Researcher: What is the target, and where does the binder sit?

Modeller: It is onchocystatin, a cystatin-family protein from Ascaridoidea roundworms. The binder, a nanobody, covers a largely hydrophobic patch with charged edges. The structures are modelled, so every effect on binding is a prediction rather than a measurement.

Researcher: The target sequence is MHTATKGLSVLIVYWLSAQMASAEGMVGGWREQSVDDKDLKELSWRAMKGINEQSNDMYHLMPIKLLAAKSQVVAGMQYELEILVGQSQCRKNELSSEDVNAENCQEKKGGRRQIYVVTVWQKPWENFEQFTIKAIKEAS

The starting nanobody is QLQLVESGGGLVQAGGSLRLSCTASGSTAIMGWFRQGPGKEREFVAYIIVSSGETYYADSVKGRFTISRDNAKNTLYLQMNSLKSEDTAVYYCAAVRGLSSLDMVWGKGTRVTVSS

Structure prediction before any mutation:
């Protein structure tokens, strides 16, 4: 029934329309996180493995800037990252994905950029993390 | 190096209450309680986000257990009420130092035995 709706004095607001802010965590317990957080920047780099495995690009993609981050308390932690991603100068046939990092790769001049929205589910006690690409958006 | 020291375990009758404590030697981002019953795998009980105070509980303990933290003492608590024999376990304090870190630090555990 509508037990959750008691916290929703605004059923109209919760009706899932332009109230997409409810999907971000005002209702679901999402908390905004600092894009300058070192651990979340590091998480952005870890997300690139799956992004590059799914990409047909001849260049490794790399994170250019963390644009937004939020977290949610679940069975473990769930993060959602909005990452400005660009082509790097590193070719996939010349450098293994394990060596793609800020020291070895720089953004390709004039390269393509896109915004990736990635969700990450972590359960540290199982040494578990799972990345899912939720959306890919134009950066222009 | 972060160290976690639990205390407060013991023998208690079913229906009773017990409070566990865990003192951390340094800063943490997330702290929690886990338990391992006889012949079972270690399972999640509850955790708290240090900066916000947000909590999460396993379904099996909701309404009976309360996780909390004293920031001044850097101490995590687990208040266990309405204890059942199936709550018998070694209870472990655990923590990570940063958000999104997978590097868990574990305490040695404290034994809780619930007699029928």
């Amino acid at each position: 029934m509508h037990t959750a709706t008691k916290g929703l004095s605004v059923l109209i607001v919760y009706w899932l329309s332009a109230q997409m802010a409810s999907a971000e965590g005002m209702v679901g317990g999402w908390r905004e996180q600092s894009v300058d957080d070192k651990d979340l920047k590091e998480l952005s780099w870890r997300a690139m493995k799956g992004i590059n495995e799914q990409s047909n690009d001849m260049y490794h993609l790399m994170p250019i800037k963390l644009l937004a981050a939020k977290s949610q308390v679940v069975a473990g932690m769930q993060y959602e990252l909005e990452i400005l991603v660009g082509q790097s100068q590193c070719r996939k046939n010349e450098l293994s994905s394990e060596d793609v990092n800020a020291e070895n790769c720089q953004e390709k001049k004039g390269g393509r950029r896109q915004i990736y929205v990635v969700t990450v589910w972590q359960k540290p006690w199982e040494n578990f993390e799972q990345f899912t690409i939720k959306a890919i958006k134009e950066a222009s | 190096q972060l160290q976690l020291v639990e205390s407060g375990g013991g023998l208690v009758q079913a229906g009773g209450s017990l409070r566990l404590s865990c003192t951390a030697s340094g800063s943490t981002a997330i702290m929690g309680w886990f338990r391992q019953g006889p012949g079972k795998e270690r399972e999640f009980v509850a955790y708290i986000i240090v900066s916000s105070g947000e909590t999460y509980y396993a379904d099996s303990v909701k309404g009976r257990f309360t996780i909390s933290r004293d920031n001044a003492k850097n101490t995590l608590y687990l208040q266990m009420n309405s204890l059942k024999s199936e709550d018998t376990a070694v209870y472990y304090c655990a923590a990570v130092r940063g958000l999104s870190s997978l590097d868990m630090v574990w305490g040695k555990g404290t034994r809780v035995t619930v007699s029928s």

Does valine in place of the binder's Ile49 strengthen or weaken the complex?

Modeller: It is predicted to strengthen it. Isoleucine touches the target's Val73 and Met77, while the shorter valine reaches only Met77. The contacts don't explain the gain. This variant becomes the parent, the design that takes further swaps.

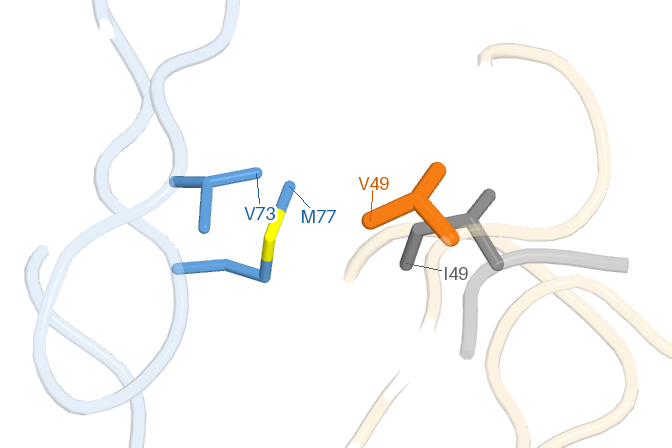
Valine (orange) in place of Ile49 (gray), with the target's Val73 and Met77 (blue). Throughout, dashed lines are the polar contacts of just the one model drawn; the text goes by what most predictions agree on, which may be fewer bonds.

Researcher: Do valine in place of Tyr56 and tryptophan in place of Met104 make a better binder?

Modeller: No, a far worse one, by prediction. In the parent, Tyr56 lies along the target's Val73, Val74 and Ala75, and Met104 against its Pro124 and Trp125. The variant cannot be placed reliably, and neither swap can be singled out.

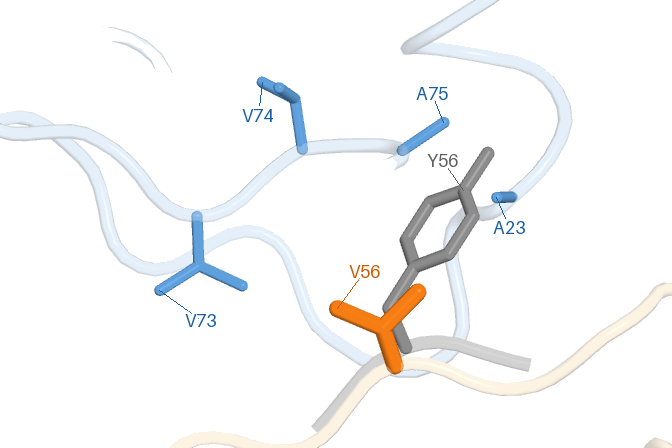
Valine in place of Tyr56, with the target's Val73, Val74 and Ala75.

Researcher: With lysine in place of Glu54 and threonine in place of Leu102, binding stays about equal. True or false?

Modeller: False; predicted binding is far worse. Glu54 forms a salt bridge with the target's Arg31, and Leu102 rests on its Gln122, Pro124 and Glu129. Lysine might repel the arginine, but two swaps and no dependable pose leave that uncertain.

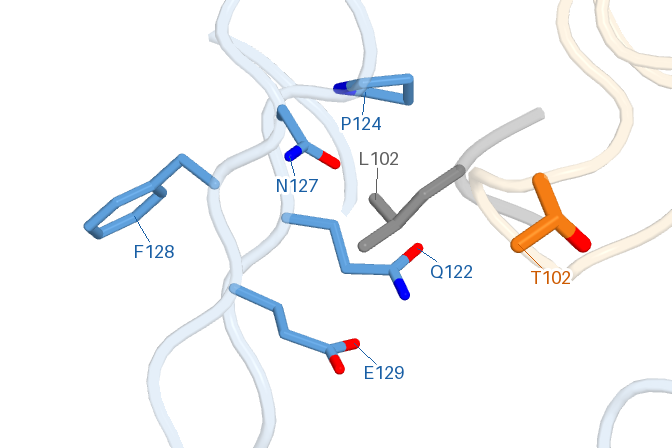
Threonine in place of Leu102, overlaid on the parent's pose, with the target's Gln122, Pro124 and Glu129.

Researcher: Say we put tryptophan in place of Tyr47 and valine in place of Ser100. Gain, loss or no real change?

Modeller: A predicted gain, and both swaps are carried forward. Tryptophan keeps tyrosine's hydrogen bond to the target's Gly76 backbone and its contact with Trp125, and reaches Pro124 while giving up Val73, Val74 and Met77. Valine trades serine's hydrogen bond to the target's Asp39 for packing, and loses a backbone bond to Tyr79. Burying more hydrophobic surface may help, though the credit can't be divided.

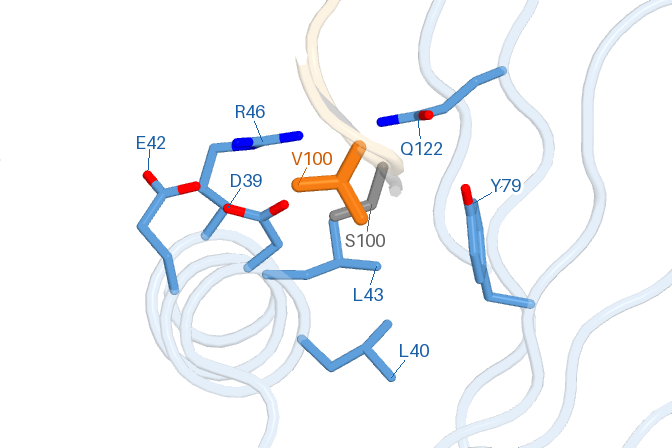
Valine in place of Ser100, with the target's Asp39, Leu43, Arg46, Tyr79 and Gln122.

Researcher: Would methionine in place of Tyr56 and aspartate in place of Leu102 help or hurt?

Modeller: Hurt, and badly, in the prediction. No trustworthy pose emerges. Losing the ring beside the target's Val73 to Ala75 could matter, as could putting a negative charge near its Glu129.

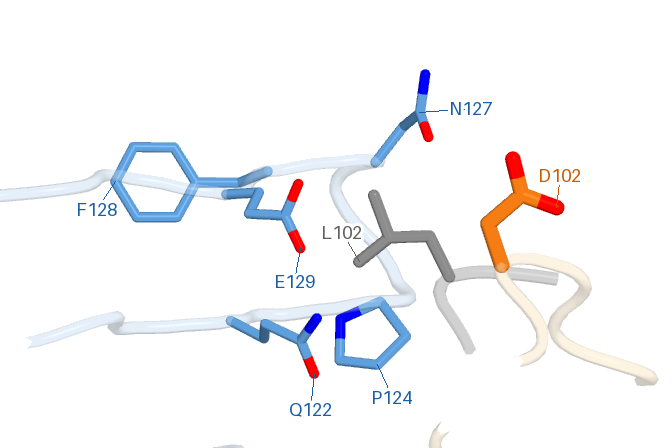
Aspartate in place of Leu102, overlaid on the parent's pose, with the target's Pro124 and Glu129.

Researcher: Does glycine in place of Val100 strengthen or weaken the complex?

Modeller: Neither, as modelled, so the parent stays. Valine's packing against the target's Asp39, Leu43 and Tyr79 disappears, but the binder's backbone now hydrogen-bonds to Tyr79 as well as Arg46 and Gln122. The binder's Leu99 also meets the target's Gln33. These changes plausibly cancel.

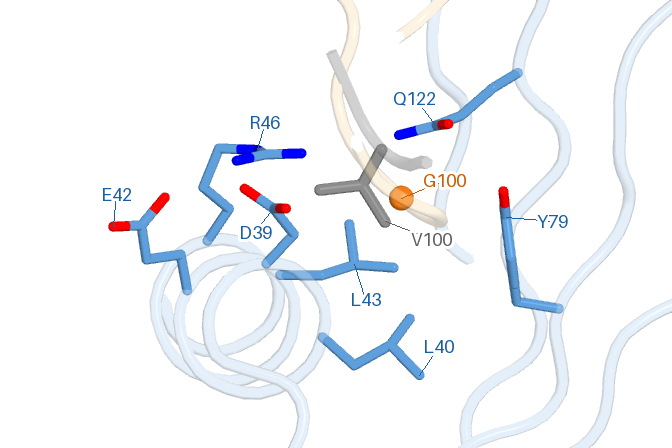
Glycine in place of Val100, with the target's Leu43, Arg46, Tyr79 and Gln122.

Researcher: Does tryptophan in place of Val100 make a better binder?

Modeller: No, it is expected to be much worse. The ring adds contacts with the target's Gln33, Asp37 and Leu40, yet the backbone hydrogen bond to its Arg46 is lost. The bulk probably displaces the binder's loop, at a cost the extra packing can't repay.

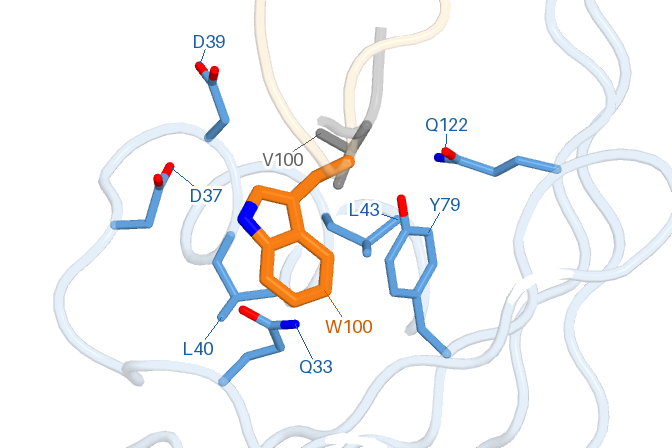
Tryptophan in place of Val100, with the target's Gln33, Asp37, Leu40 and Tyr79.

Researcher: A variant with lysine in place of Ser101 binds about as well as the parent. True or false?

Modeller: False; its computed binding is far worse. Serine only grazes the target's Gln122 and Pro124. Lysine reaches the target's Asp39 without forming a salt bridge, while the binder's Trp47 loses its bond to Gly76 and Leu102 leaves Glu129 on the target. That suggests the whole binder shifts.

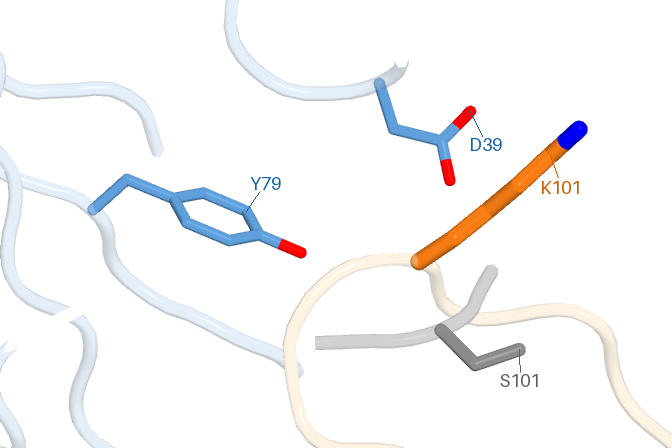
Lysine in place of Ser101, with the parent overlaid on the variant's pose, beside the target's Asp39 and Tyr79.

Researcher: Suppose we put aspartate in place of Glu54 and glycine in place of Val100. Gain, loss or no real change?

Modeller: A gain in predicted binding, making this the parent. Aspartate keeps the salt bridge to the target's Arg31 but sheds glutamate's packing against Arg31 and Val73. Glycine again exchanges packing for a backbone bond to the target's Tyr79. Since glycine alone was neutral, the shorter acid probably matters, by itself or in combination, perhaps because it has less flexibility to lose.

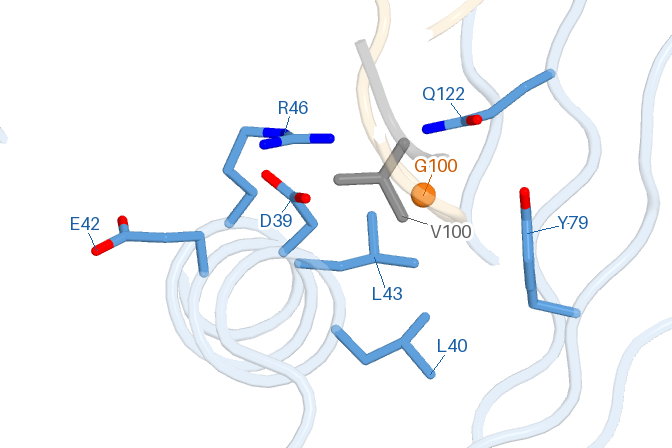
Glycine in place of Val100, with the target's Asp39, Arg46, Tyr79 and Gln122.

Researcher: Would asparagine in place of Ser101 help or hurt?

Modeller: Neither, really, by prediction. Serine hardly reaches the target, whereas asparagine hydrogen-bonds to its Asp39. That bond may merely replace one with water. Serine stays.

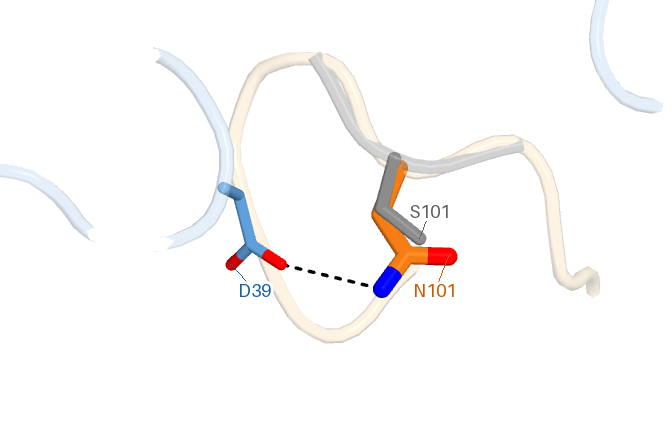
Asparagine in place of Ser101, with the target's Asp39.

Researcher: Do isoleucine in place of Val96 and phenylalanine in place of Met104 strengthen or weaken the complex?

Modeller: They weaken the modelled complex. Both positions still touch the target's Pro124, and 104 its Trp125. However, the binder's Phe44 loses the target's Trp125, and its Leu99 loses the target's Tyr79. The larger side chains may crowd a snug fit.

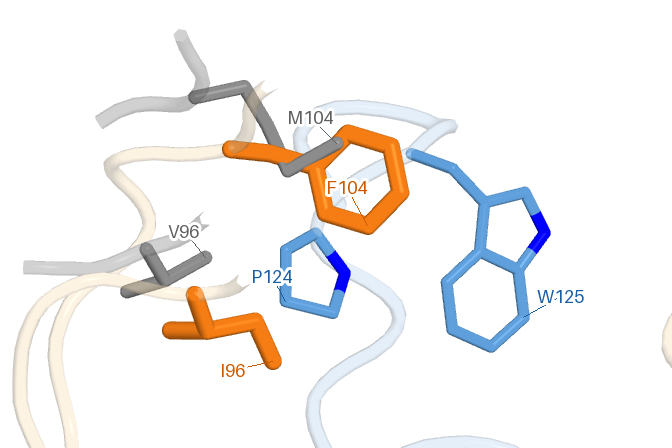
Isoleucine in place of Val96 and phenylalanine in place of Met104, with the target's Pro124 and Trp125.

Researcher: Do tyrosine in place of Trp47 and histidine in place of Val96 make a better binder?

Modeller: No, the prediction is far worse. Tyrosine picks up the target's Met77 and a bond to its Val74 backbone, but abandons Pro124 and Trp125. Histidine, like valine, touches that proline, though it is more polar. Either swap could spoil the hydrophobic packing there.

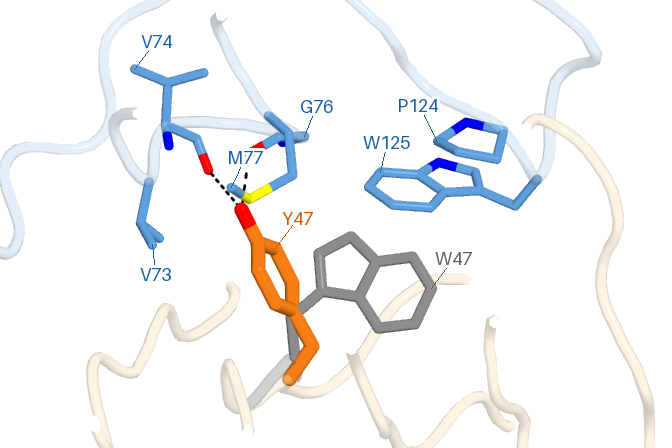
Tyrosine in place of Trp47, with the target's Val74, Gly76, Pro124 and Trp125.

Researcher: Phenylalanine in place of Ile30, with serine in place of Gly100, leaves binding about equal. True or false?

Modeller: False; expected binding falls sharply. Position 30 touches the target's Met77 either way. Serine keeps glycine's backbone bonds and adds contacts with the target's Asp39, Leu43 and Tyr79, while the binder's Leu99 trades packing on that tyrosine for a backbone bond to the aspartate. These contacts don't account for so large a loss.

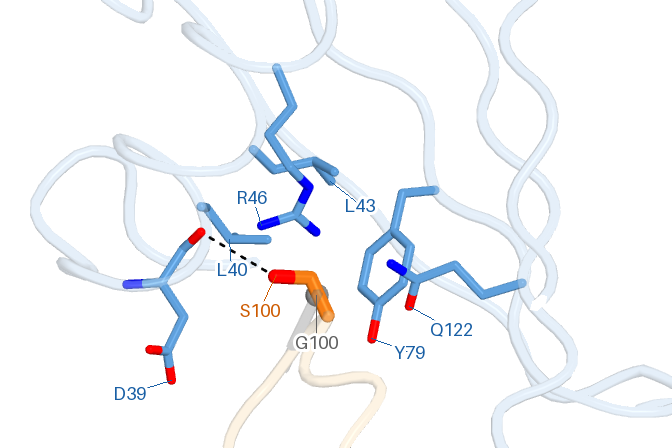
Serine in place of Gly100, with the target's Asp39, Leu43 and Tyr79.

Researcher: Say we put glutamine in place of Tyr56 and tyrosine in place of Leu102. Gain, loss or no real change?

Modeller: A large predicted loss. Position 56 exchanges the target's Ala75 for Val73, keeping Val74. Tyrosine at 102 leaves the target's Gln122 and Pro124, lying against Asn127 and Glu129. It may be too big for leucine's niche, but either swap could be responsible.

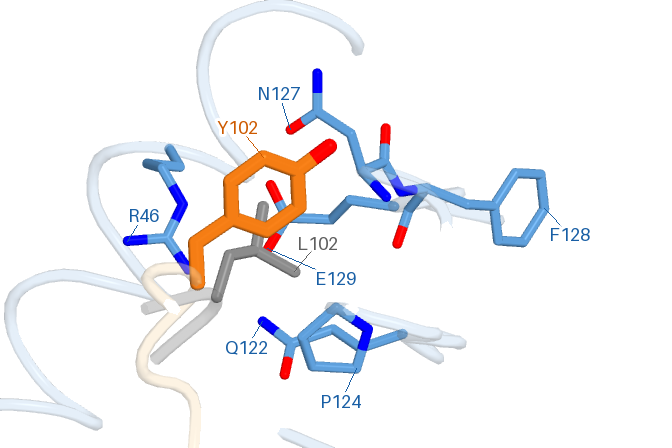
Tyrosine in place of Leu102, with the target's Gln122, Pro124, Asn127 and Glu129.

Researcher: Would serine in place of Asp54 help or hurt?

Modeller: It is predicted to hurt. The salt bridge to the target's Arg31 goes, and serine only brushes that area. This single swap suggests the negative charge is useful.

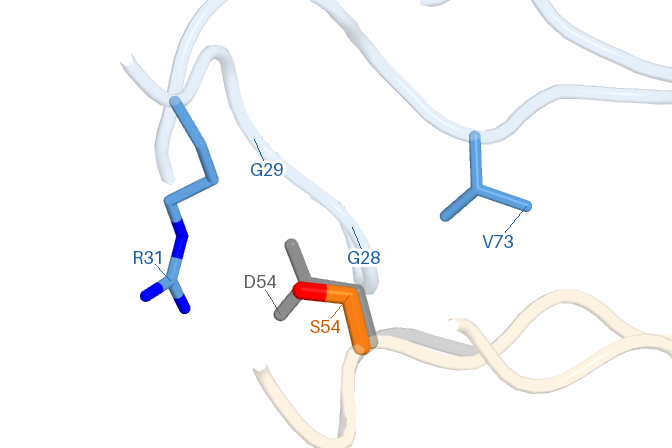
Serine in place of Asp54, with the target's Gly28, Arg31 and Val73.

Researcher: Does tyrosine in place of Met104 strengthen or weaken the complex?

Modeller: It greatly weakens it, as modelled. Tyrosine still meets the target's Pro124 and Trp125, but the binder's Phe44 loses that tryptophan. Every variant with a ring at 104 has fared worse, so flexible methionine probably fits where rigid aromatics don't.

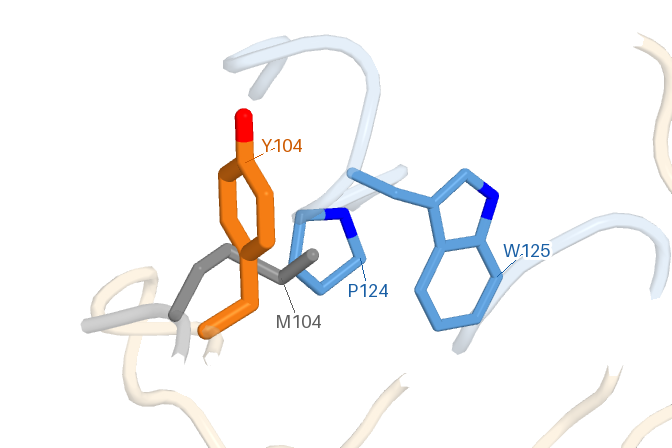
Tyrosine in place of Met104, with the target's Pro124 and Trp125.

Researcher: Does serine in place of Thr55 make a better binder?

Modeller: No, predicted binding is no different. Both residues merely skim the target near Val73, so threonine's methyl group seems to contribute little. The parent stays.

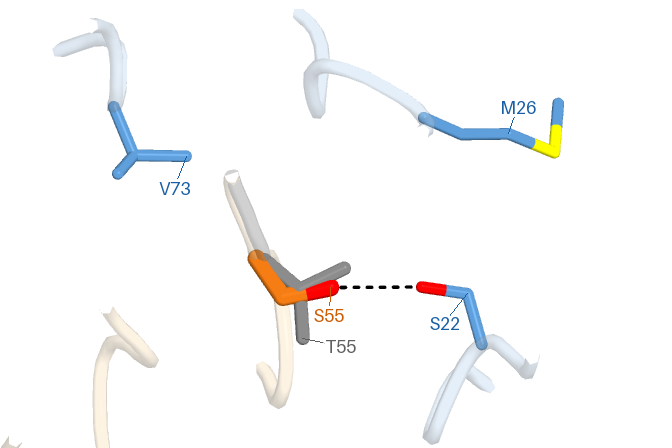
Serine in place of Thr55, with the parent overlaid on the variant's pose, beside the target's Ser22, Met26 and Val73.

Researcher: With isoleucine in place of Leu99 and asparagine in place of Leu102, variant and parent bind about equally. True or false?

Modeller: True, as computed, and neither swap is kept. Isoleucine retains the target's Gln33 and Tyr79 and adds Leu40. Asparagine, close to leucine in size, retains the target's Gln122, Pro124 and Glu129 and hydrogen-bonds to Asn127. Shape may matter more than hydrophobicity at 102, although the swaps could offset each other.

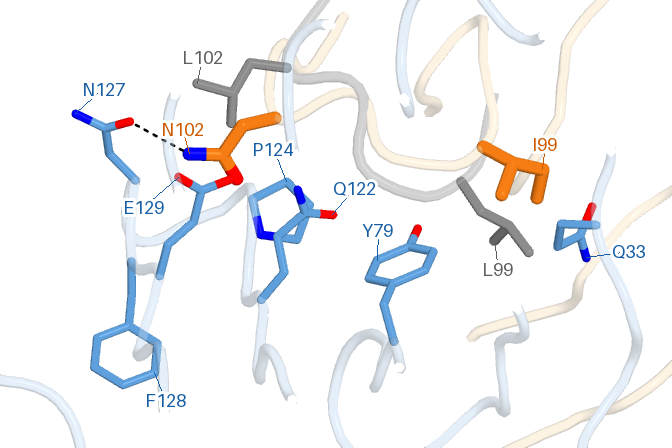
Isoleucine in place of Leu99 and asparagine in place of Leu102, with the target's Gln33, Tyr79, Pro124 and Asn127.

Researcher: Which design is best overall?

Modeller: The one with tryptophan in place of Tyr47, valine in place of Ile49, aspartate in place of Glu54 and glycine in place of Ser100. It is predicted to bind far better than the start, with a confidently modelled interface.

Its sequence is QLQLVESGGGLVQAGGSLRLSCTASGSTAIMGWFRQGPGKEREFVAWIVVSSGDTYYADSVKGRFTISRDNAKNTLYLQMNSLKSEDTAVYYCAAVRGLGSLDMVWGKGTRVTVSS

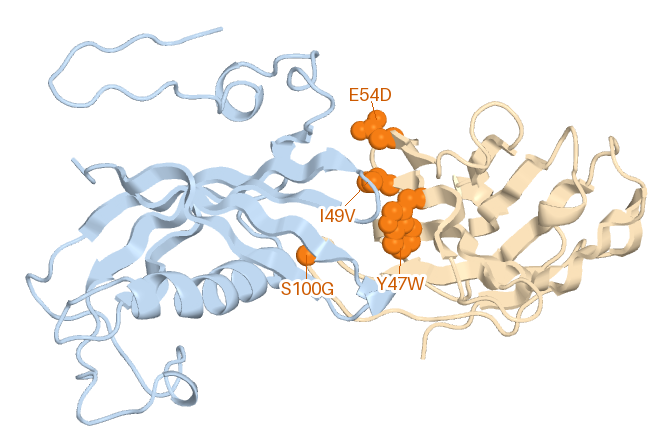
The final complex, with the target pale blue, the binder pale orange and side chains that differ from the start as orange spheres.

Researcher: What does this target want from a binder?

Modeller: The predictions favor a hydrophobic cradle around the target's Pro124 and Trp125, built from the binder's Phe34, Phe44, Trp47, Val96, Leu102, Met104 and Trp106. Along the target's Val73 to Met77, they favor a compact valine at binder position 49 and retain tyrosine at 56, though that ring was only replaced in paired swaps. They also favor an acid at 54, probably aspartate, facing the target's Arg31, and a small residue at 100 whose backbone can bond to the target's Arg46 and Gln122. At 99 and 102, leucine or something similarly sized appears to suit.

They disfavor aromatics at 104, tryptophan at 100, lysine at 101 and removing the acid at 54. Extra contacts are no guarantee of better predicted binding, especially when they disturb existing ones.